The target was thioredoxin from Clostridia.

Target sequence: MTPVTITKENFAELVERAEKPVLVDFWAPWCVYCRRIGPAVDQIAQQYDGQLVVGKVNIDEQPELEERFQVDTIPTLLLFRNGQAGEPLIAPGSKAQIVDWAGL

Starting minibinder: DEEEEEEEEEEIELTAEEFEEMRRYAEEHISDREDLEEVLEMIDELERQGGVTREEIIRLNRFMLRMMRKARERERRRERRRKRRQ

Computed backbone of the complex, before any changes:
């Protein structure tokens, strides 16, 4: 499956009330590095389908989510379990780093 | 697997096209001249060094995010004022 688009309108349903872990990728169109790691995030969504959900937040469109989670640089990944985010992963260098950080 | 890459130099090679894209976004969205000049200088410096560390990317993006945030907020204020005058 491809990553889902997360917005302030669907955050509660897709992330807070999710039964599976949710990996959230905070990004923006102007962030060149965000786009370079996008394929790694997409591959994780496909490879671990059924084990976790992967979503993306475009911070240009979702300033409320940016503020709520205190995202001050990008790309920033958060892993939500039971509606709670753990430690962020900032500017990962590879798919393997993301997988390792997520405990997959 | 097991191949531990040396992570002493986490350099990321950006292309000339990627740097130009960064400049284009900055020029289109950063309205304060001093802020824009600072961002462009940061981009130029990174391009000159040929490789970019993860820390440098984080720092550039933190600065860009702050500038883009200021520009978006300025646009929102402009739109609210326009609506009230119409």
């Amino acid at each position: 499956m491809t990553p889902v688009t997360i917005t302030k309108e669907n955050f509660a349903e897709l992330v807070e009330r999710a039964e599976k872990p949710v990996l959230v990728d905070f990004w923006a169109p102007w962030c060149v590095y965000c786009r370079r790691i996008g394929p790694a995030v997409d591959q994780i969504a496909q490879q671990y389908d059924g084990q976790l959900v992967v979503g993306k937040v475009n911070i240009d469109e979702q300033p409320e989510l940016e503020e709520r989670f205190q995202v001050d640089t990008i790309p920033t990944l958060l892993l939500f379990r039971n509606g709670q985010a753990g430690e962020p992963l900032i500017a990962p260098g590879s798919k393997a780093q993301i997988v390792d950080w997520a405990g997959l | 697997d097991e191949e531990e890459e040396e992570e002493e130099e986490e350099e990321i090679e950006l292309t000339a096209e990627e740097f130009e894209e960064m400049r284009r976004y900055a020029e289109e969205h950063i309205s304060d001249r001093e802020d824009l000049e600072e961002v462009l200088e940061m981009i130029d410096e990174l391009e000159r060094q040929g490789g970019v560390t993860r820390e440098e990317i984080i720092r550039l993006n933190r600065f860009m995010l702050r500038m883009m945030r200021k520009a978006r907020e300025r646009e929102r204020r402009r739109e609210r004022r326009r609506k009230r005058r119409q």

Nothing was measured experimentally; all structures and binding effects were computational predictions.

The first mutant combined p.Ile12Val, p.His29Arg, p.Arg54Leu and p.Ile58Leu. In the starting binder, Ile12 touched the target's Tyr33, His29 had no regular partner, Arg54 touched Ala91 and hydrogen-bonded to the Ile90 backbone, and Ile58 lay against Thr73, Ile90 and Ala91. The model said the set strengthened the interface, and it became the running best. Arg29 formed a salt bridge with the target's Asp60, Leu54 bridged Tyr33 and Ala91, Val12 kept Tyr33, and Leu58 kept Ile90 and Ala91. The charge pair and the nonpolar packing may both have helped, but their contributions were not separated.

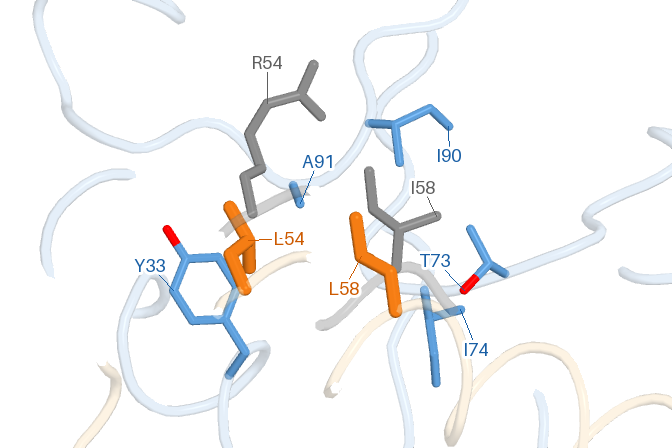
Mutations p.Ile58Leu and p.Arg54Leu near Tyr33, Thr73, Ile90 and Ala91, with old side chains gray, new ones orange and target residues blue. Dashes in these pictures mark polar contacts in a single prediction; the description keeps to bonds found in a majority of the models.

Next, p.Leu65Phe replaced a helix 4 leucine that touched the target's Trp30, Ile59, Asp72 and Thr73. In silico, affinity fell below that of the running best. The ring reached Glu66, Val71 and Ile74, but binder Leu58 lost its backbone hydrogen bond to Thr73, and binder Asn61 its packing against Ile74. A rigid ring probably displaced its neighbours.

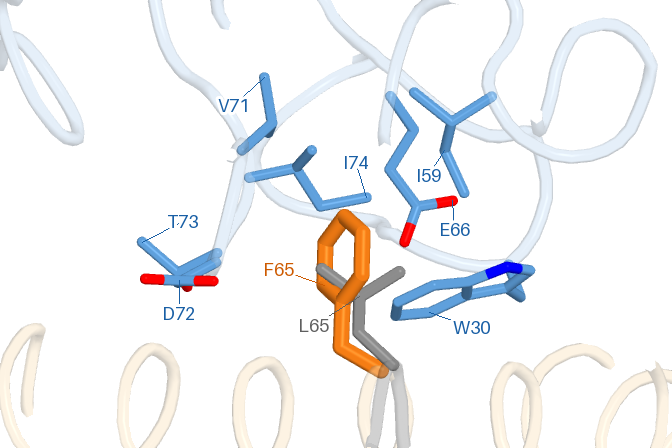
Mutation p.Leu65Phe among the target's Trp30, Ile59, Val71 and Ile74.

Another mutant joined p.Leu65Phe to p.Leu14Met and p.Arg69Lys. Binder Leu14 had touched the target's Val32, while Arg69 paired with Glu66 and hydrogen-bonded to the Val71 backbone. This trio was expected to weaken the complex greatly. Met14 kept Val32 and Lys69 kept the salt bridge, but the bonds to Val71 and from Leu58 to Thr73 disappeared. Lysine offers fewer hydrogen-bond donors than arginine, which may have compounded the ring's cost.

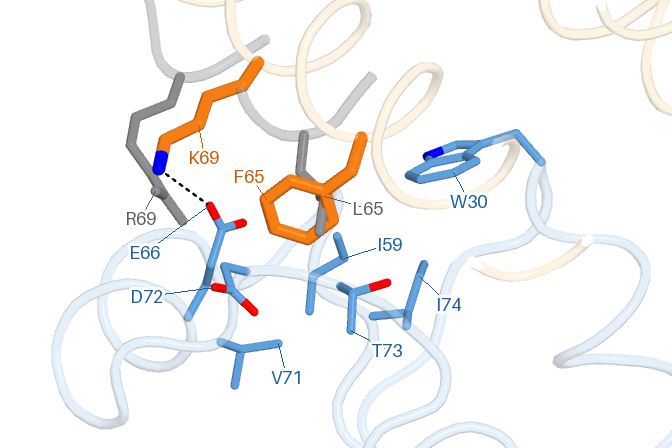
Mutations p.Leu65Phe and p.Arg69Lys near the target's Trp30, Glu66 and Val71.

The set p.Val12Lys, p.Leu14Lys, p.Tyr25Glu and p.Leu65Met altered residues that touched, respectively, the target's Tyr33, Val32, Pro29 and Trp30, and the patch around Ile59. The model left the interface about as strong, and the running best stood. Both lysines lost the old packing, and Glu25 sat near the like-charged Asp60 of the target. However, flexible Met65 spread across its patch, and binder Glu11 and Thr15 engaged the target's Arg36, so gains may have offset losses.

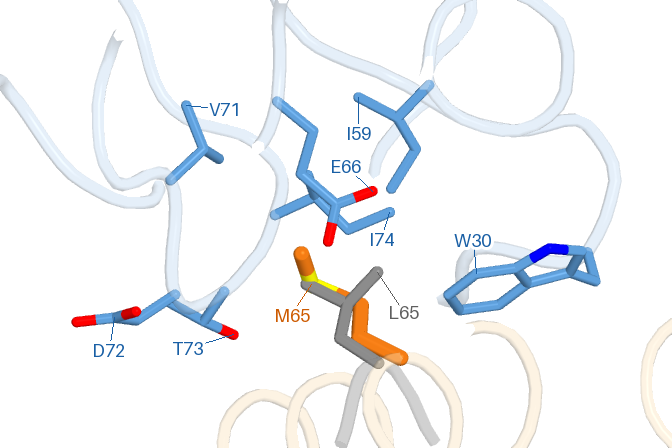
Mutation p.Leu65Met among the target's Trp30, Ile59, Val71 and Ile74.

With p.Leu54Gly, the binder gave up a side chain lying between the target's Tyr33 and Ala91. Computed affinity dropped. Glycine merely grazed Tyr33, so the likely cost was lost nonpolar packing, perhaps along with a less stable helix.

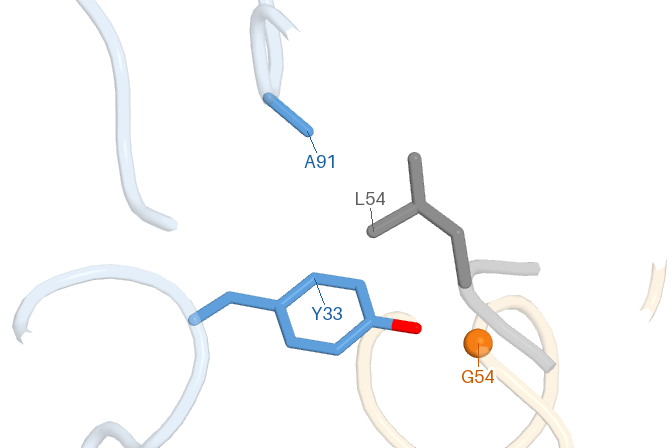
Mutation p.Leu54Gly beside the target's Tyr33 and Ala91.

Mutation p.Glu11Arg reversed the charge of a binder loop residue with no lasting target partner. It was expected to leave the complex essentially unchanged and was not kept. Arginine found no partner either, which probably explained the indifference.

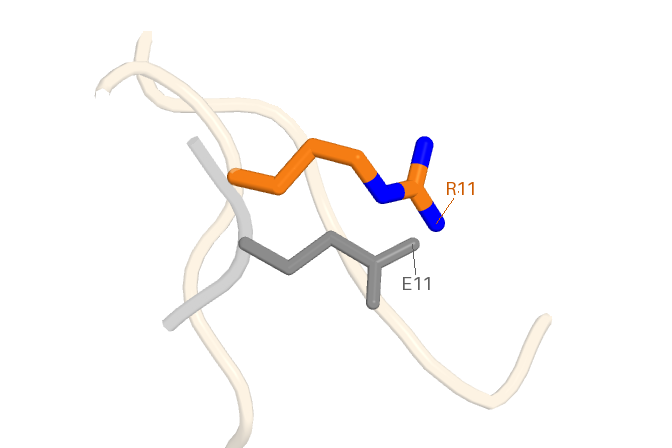
Mutation p.Glu11Arg, with no target residue near enough to draw.

The next mutant carried p.Glu18Tyr, p.Arg29His and p.Asn61Trp. Binder Glu18 had touched the target's Val32, Arg29 had paired with Asp60, and Asn61 had contacted Trp30 and Ile74, hydrogen-bonding to the latter's backbone. The model reported a weaker interface. Tyr18 gained a hydrogen bond to the target's Trp30 backbone, but His29 left Asp60, and Trp61 abandoned Ile74 to lie along Trp30 through Tyr33. The added aromatic contact apparently could not repay the lost polar links, though no one mutation could be blamed.

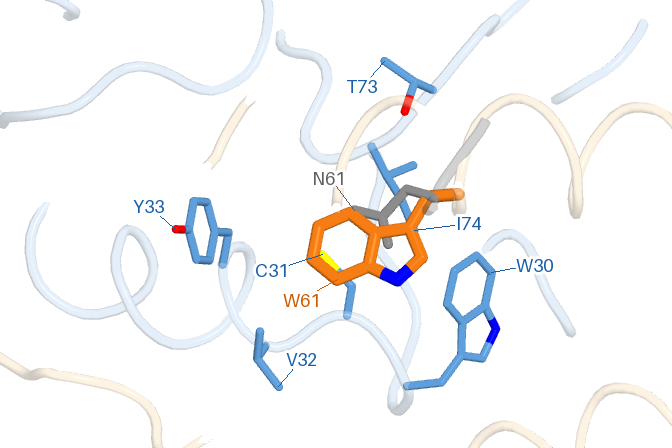
Mutation p.Asn61Trp near the target's Trp30, Cys31, Val32, Tyr33 and Ile74.

In helix 2, p.Met22Glu replaced a methionine that only brushed the target's Trp30. In silico, it lowered affinity. Glutamate lightly touched Trp30 and Val32, so the contacts explained little; placing an unpaired charge beside nonpolar groups may have been the cost.

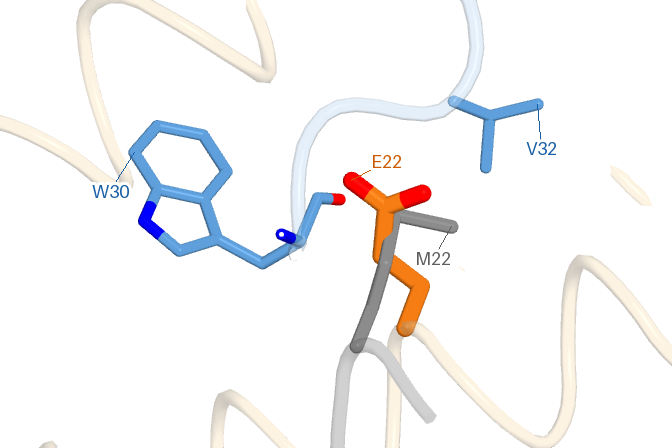
Mutation p.Met22Glu beside the target's Trp30 and Val32.

Mutation p.Tyr25Ala removed a binder ring that rested against the target's Pro29 and Trp30. It was expected to strengthen the complex greatly, and this mutant became the running best. Alanine still touched Trp30, and binder Arg62 gained a backbone hydrogen bond to the target's Thr73. Those modest changes hardly explained so large an effect, but a small, helix-favouring residue may have let the binder seat more comfortably.

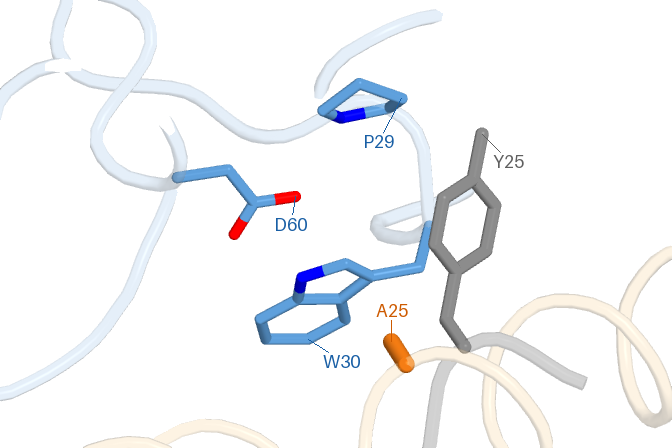
Mutation p.Tyr25Ala near the target's Pro29, Trp30 and Asp60.

In helix 1, p.Glu7Ile changed a residue that had no consistent contact with the target. The model left the interface intact, and the running best remained. Isoleucine also stayed clear of the target, so its nonpolar surface presumably had nothing to offer.

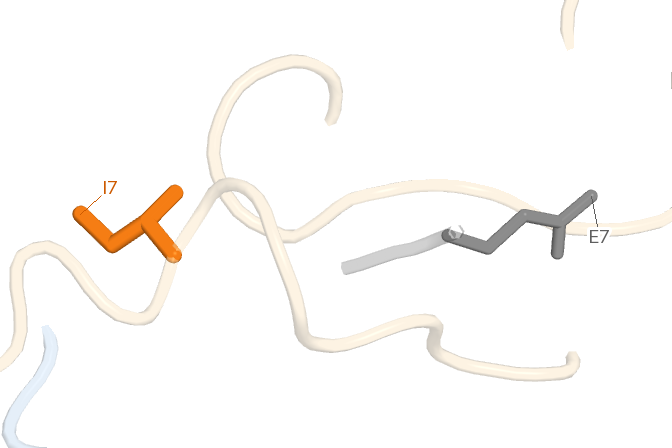
Mutation p.Glu7Ile, with the old binder laid onto the new pose and no target residue near enough to draw.

Mutation p.Glu13Pro altered a binder loop residue that lacked a stable partner in this comparison. Computed affinity was about the same, and the mutation was set aside. Pro13 made a backbone hydrogen bond to the target's Arg36, as Glu13 had in the starting design, suggesting that this link did not depend on the side chain.

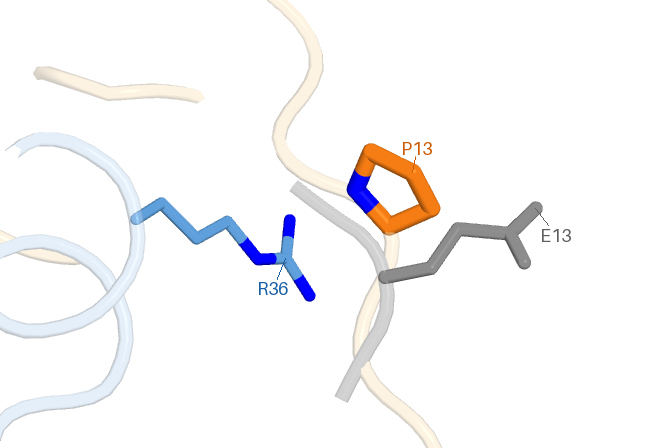
Mutation p.Glu13Pro beside the target's Arg36.

Then p.Arg62Ile replaced an arginine that touched the target's Thr73 and made a backbone hydrogen bond to it. The complex was expected to be about as strong, so the running best stayed. Isoleucine kept the packing without the bond, which suggested that neither the bond nor the charge was essential.

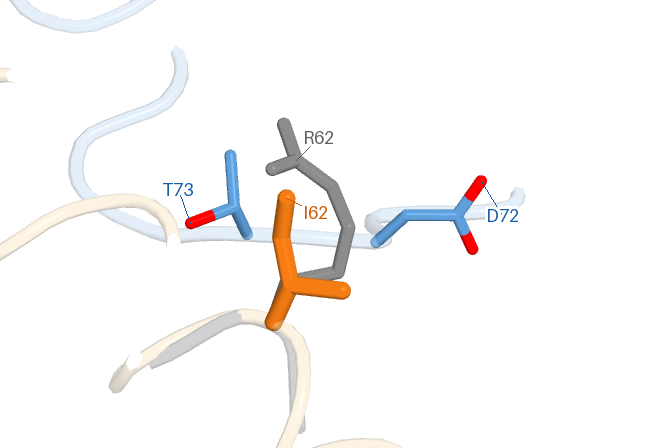
Mutation p.Arg62Ile near the target's Asp72 and Thr73.

The following mutant combined p.Leu14Thr, p.Ile57Leu and p.Leu65Ile. Binder Leu14 had touched the target's Val32, Ile57 had no regular partner, and Leu65 lay against Trp30, Ile59 and Thr73. The model said the interface strengthened, and all three entered the running best. Thr14 and Leu57 made only glancing contacts, while Ile65 added the target's Asp72 and Ile74 and binder Met22 settled against Val32. Isoleucine plausibly filled its site without a ring's bulk, although it was never tried alone.

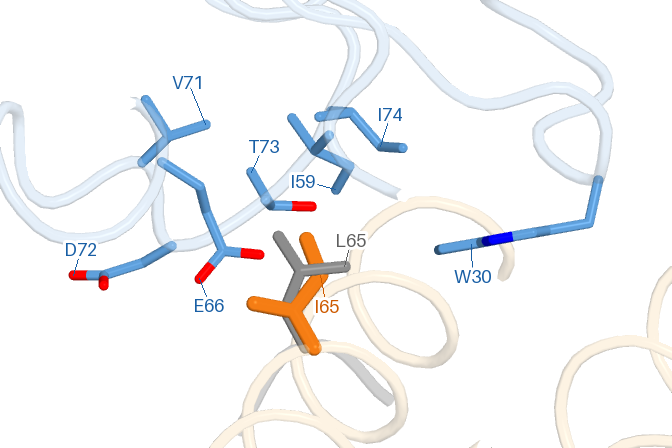
Mutation p.Leu65Ile among the target's Trp30, Ile59, Asp72, Thr73 and Ile74.

Helix 4 then received p.Arg59Glu, p.Ile65Ala, p.Met68Phe and p.Arg76Ala. Binder Arg59 had no lasting partner, Ile65 filled the site just described, Met68 touched the target's Trp30, and Arg76 paired with Glu67. In silico, the set lowered affinity. Glu59 stayed unengaged and Phe68 kept Trp30, but Ala65 scarcely reached its surroundings, Ala76 lost the salt bridge, and binder Arg69 parted from the target's Asp72. An underfilled site and lost charge pairs were plausible causes.

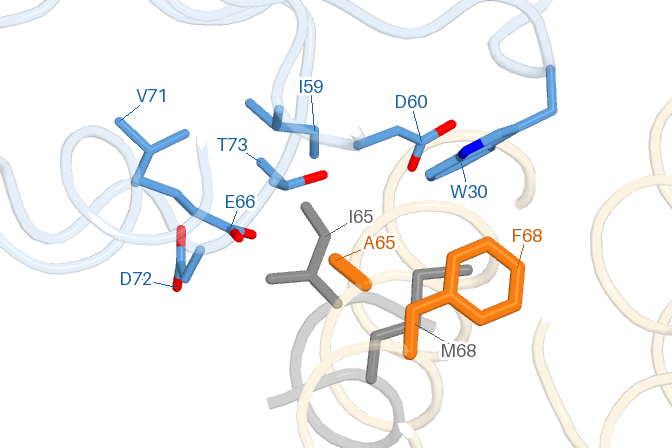
Mutations p.Ile65Ala and p.Met68Phe near the target's Trp30, Ile59 and Asp72.

Another mutant carried p.Val12Ala, p.Glu18Leu and p.Arg76Gln. Binder Val12 had touched the target's Tyr33, Glu18 had touched Val32 and paired with Arg36, and Arg76 had paired with Glu67. The trio was expected to weaken the complex severely. Leu18 lay against the target's Val32 and Arg35, but both salt bridges, the Tyr33 contact and binder Glu13's backbone bond to Arg36 were gone. Loosening both ends of the interface probably added up.

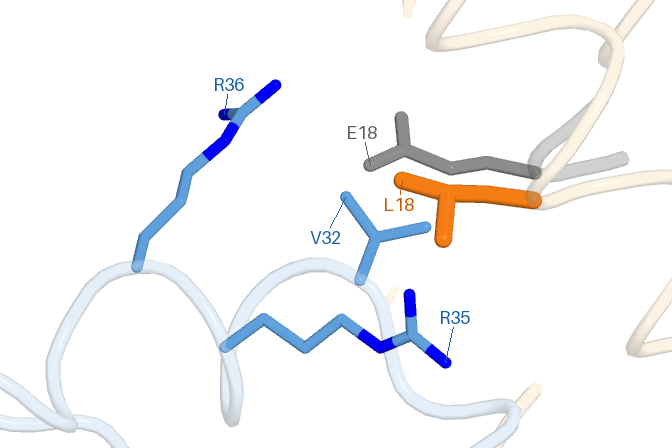
Mutation p.Glu18Leu near the target's Val32, Arg35 and Arg36.

Mutation p.Glu18Tyr was also tried alone, replacing the glutamate that touched the target's Val32 and paired with Arg36. The model reported a weaker interface. Tyrosine kept Val32, but the salt bridge and binder Glu13's backbone bond to Arg36 were lost. The position seemed to need negative charge more than bulk.

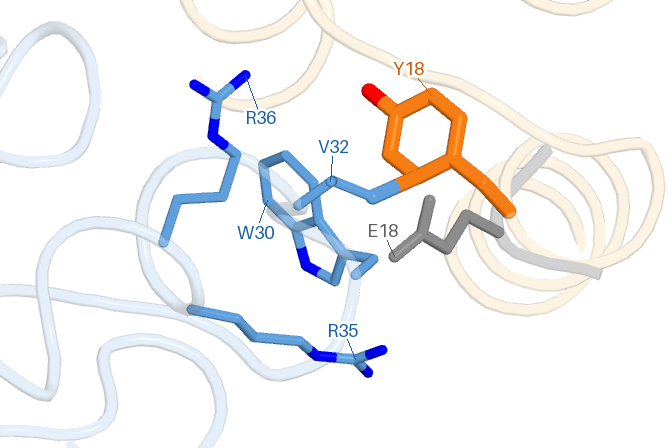
Mutation p.Glu18Tyr near the target's Val32, Arg35 and Arg36.

The overall best, predicted to bind far better than the start and with a confidently modelled interface, carried p.Ile12Val, p.Leu14Thr, p.Tyr25Ala, p.His29Arg, p.Arg54Leu, p.Ile57Leu, p.Ile58Leu and p.Leu65Ile.

Final sequence: DEEEEEEEEEEVETTAEEFEEMRRAAEERISDREDLEEVLEMIDELERQGGVTLEELLRLNRFMIRMMRKARERERRRERRRKRRQ

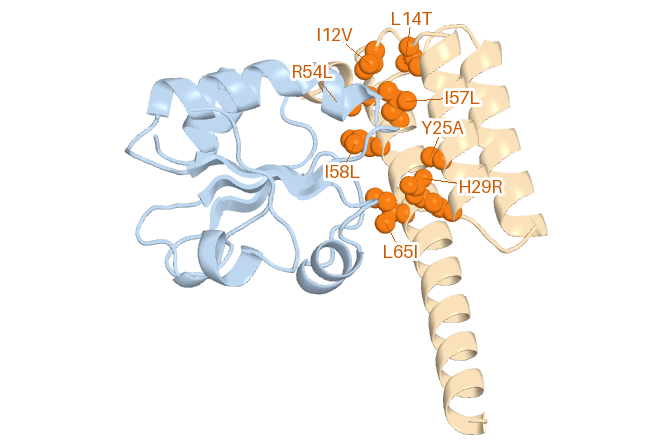
The final complex, with the target pale blue, the binder pale orange and side chains that differ from the start as orange spheres.

The predictions favoured a binder that surrounded the target's Trp30 with modestly sized side chains: alanine at 25, asparagine at 61, which also bonded to the Ile74 backbone, a medium aliphatic residue at 65, and methionines at 64 and 68. Nonpolar residues at binder positions 12, 22, 54 and 58 covered the target's Val32, Tyr33, Ile90 and Ala91.

Around that core, the predictions favoured complementary charges. Binder Glu18 and Glu21 faced the target's Arg36 and Arg35, Arg29 faced Asp60, and Arg69, Arg72 and Arg76 faced the acidic group of Glu66, Glu67 and Asp72. Much of this support came from modelled contacts or combined mutations, with Glu18 tested alone.

Single mutants argued against tyrosine at binder positions 18 and 25, glutamate at 22, glycine at 54 and phenylalanine at 65. Combined mutants also cautioned against tryptophan at 61, alanine at 65 and removing the paired arginines. Positions 7, 11, 13 and 62 tolerated the substitutions tried, with no predicted gain.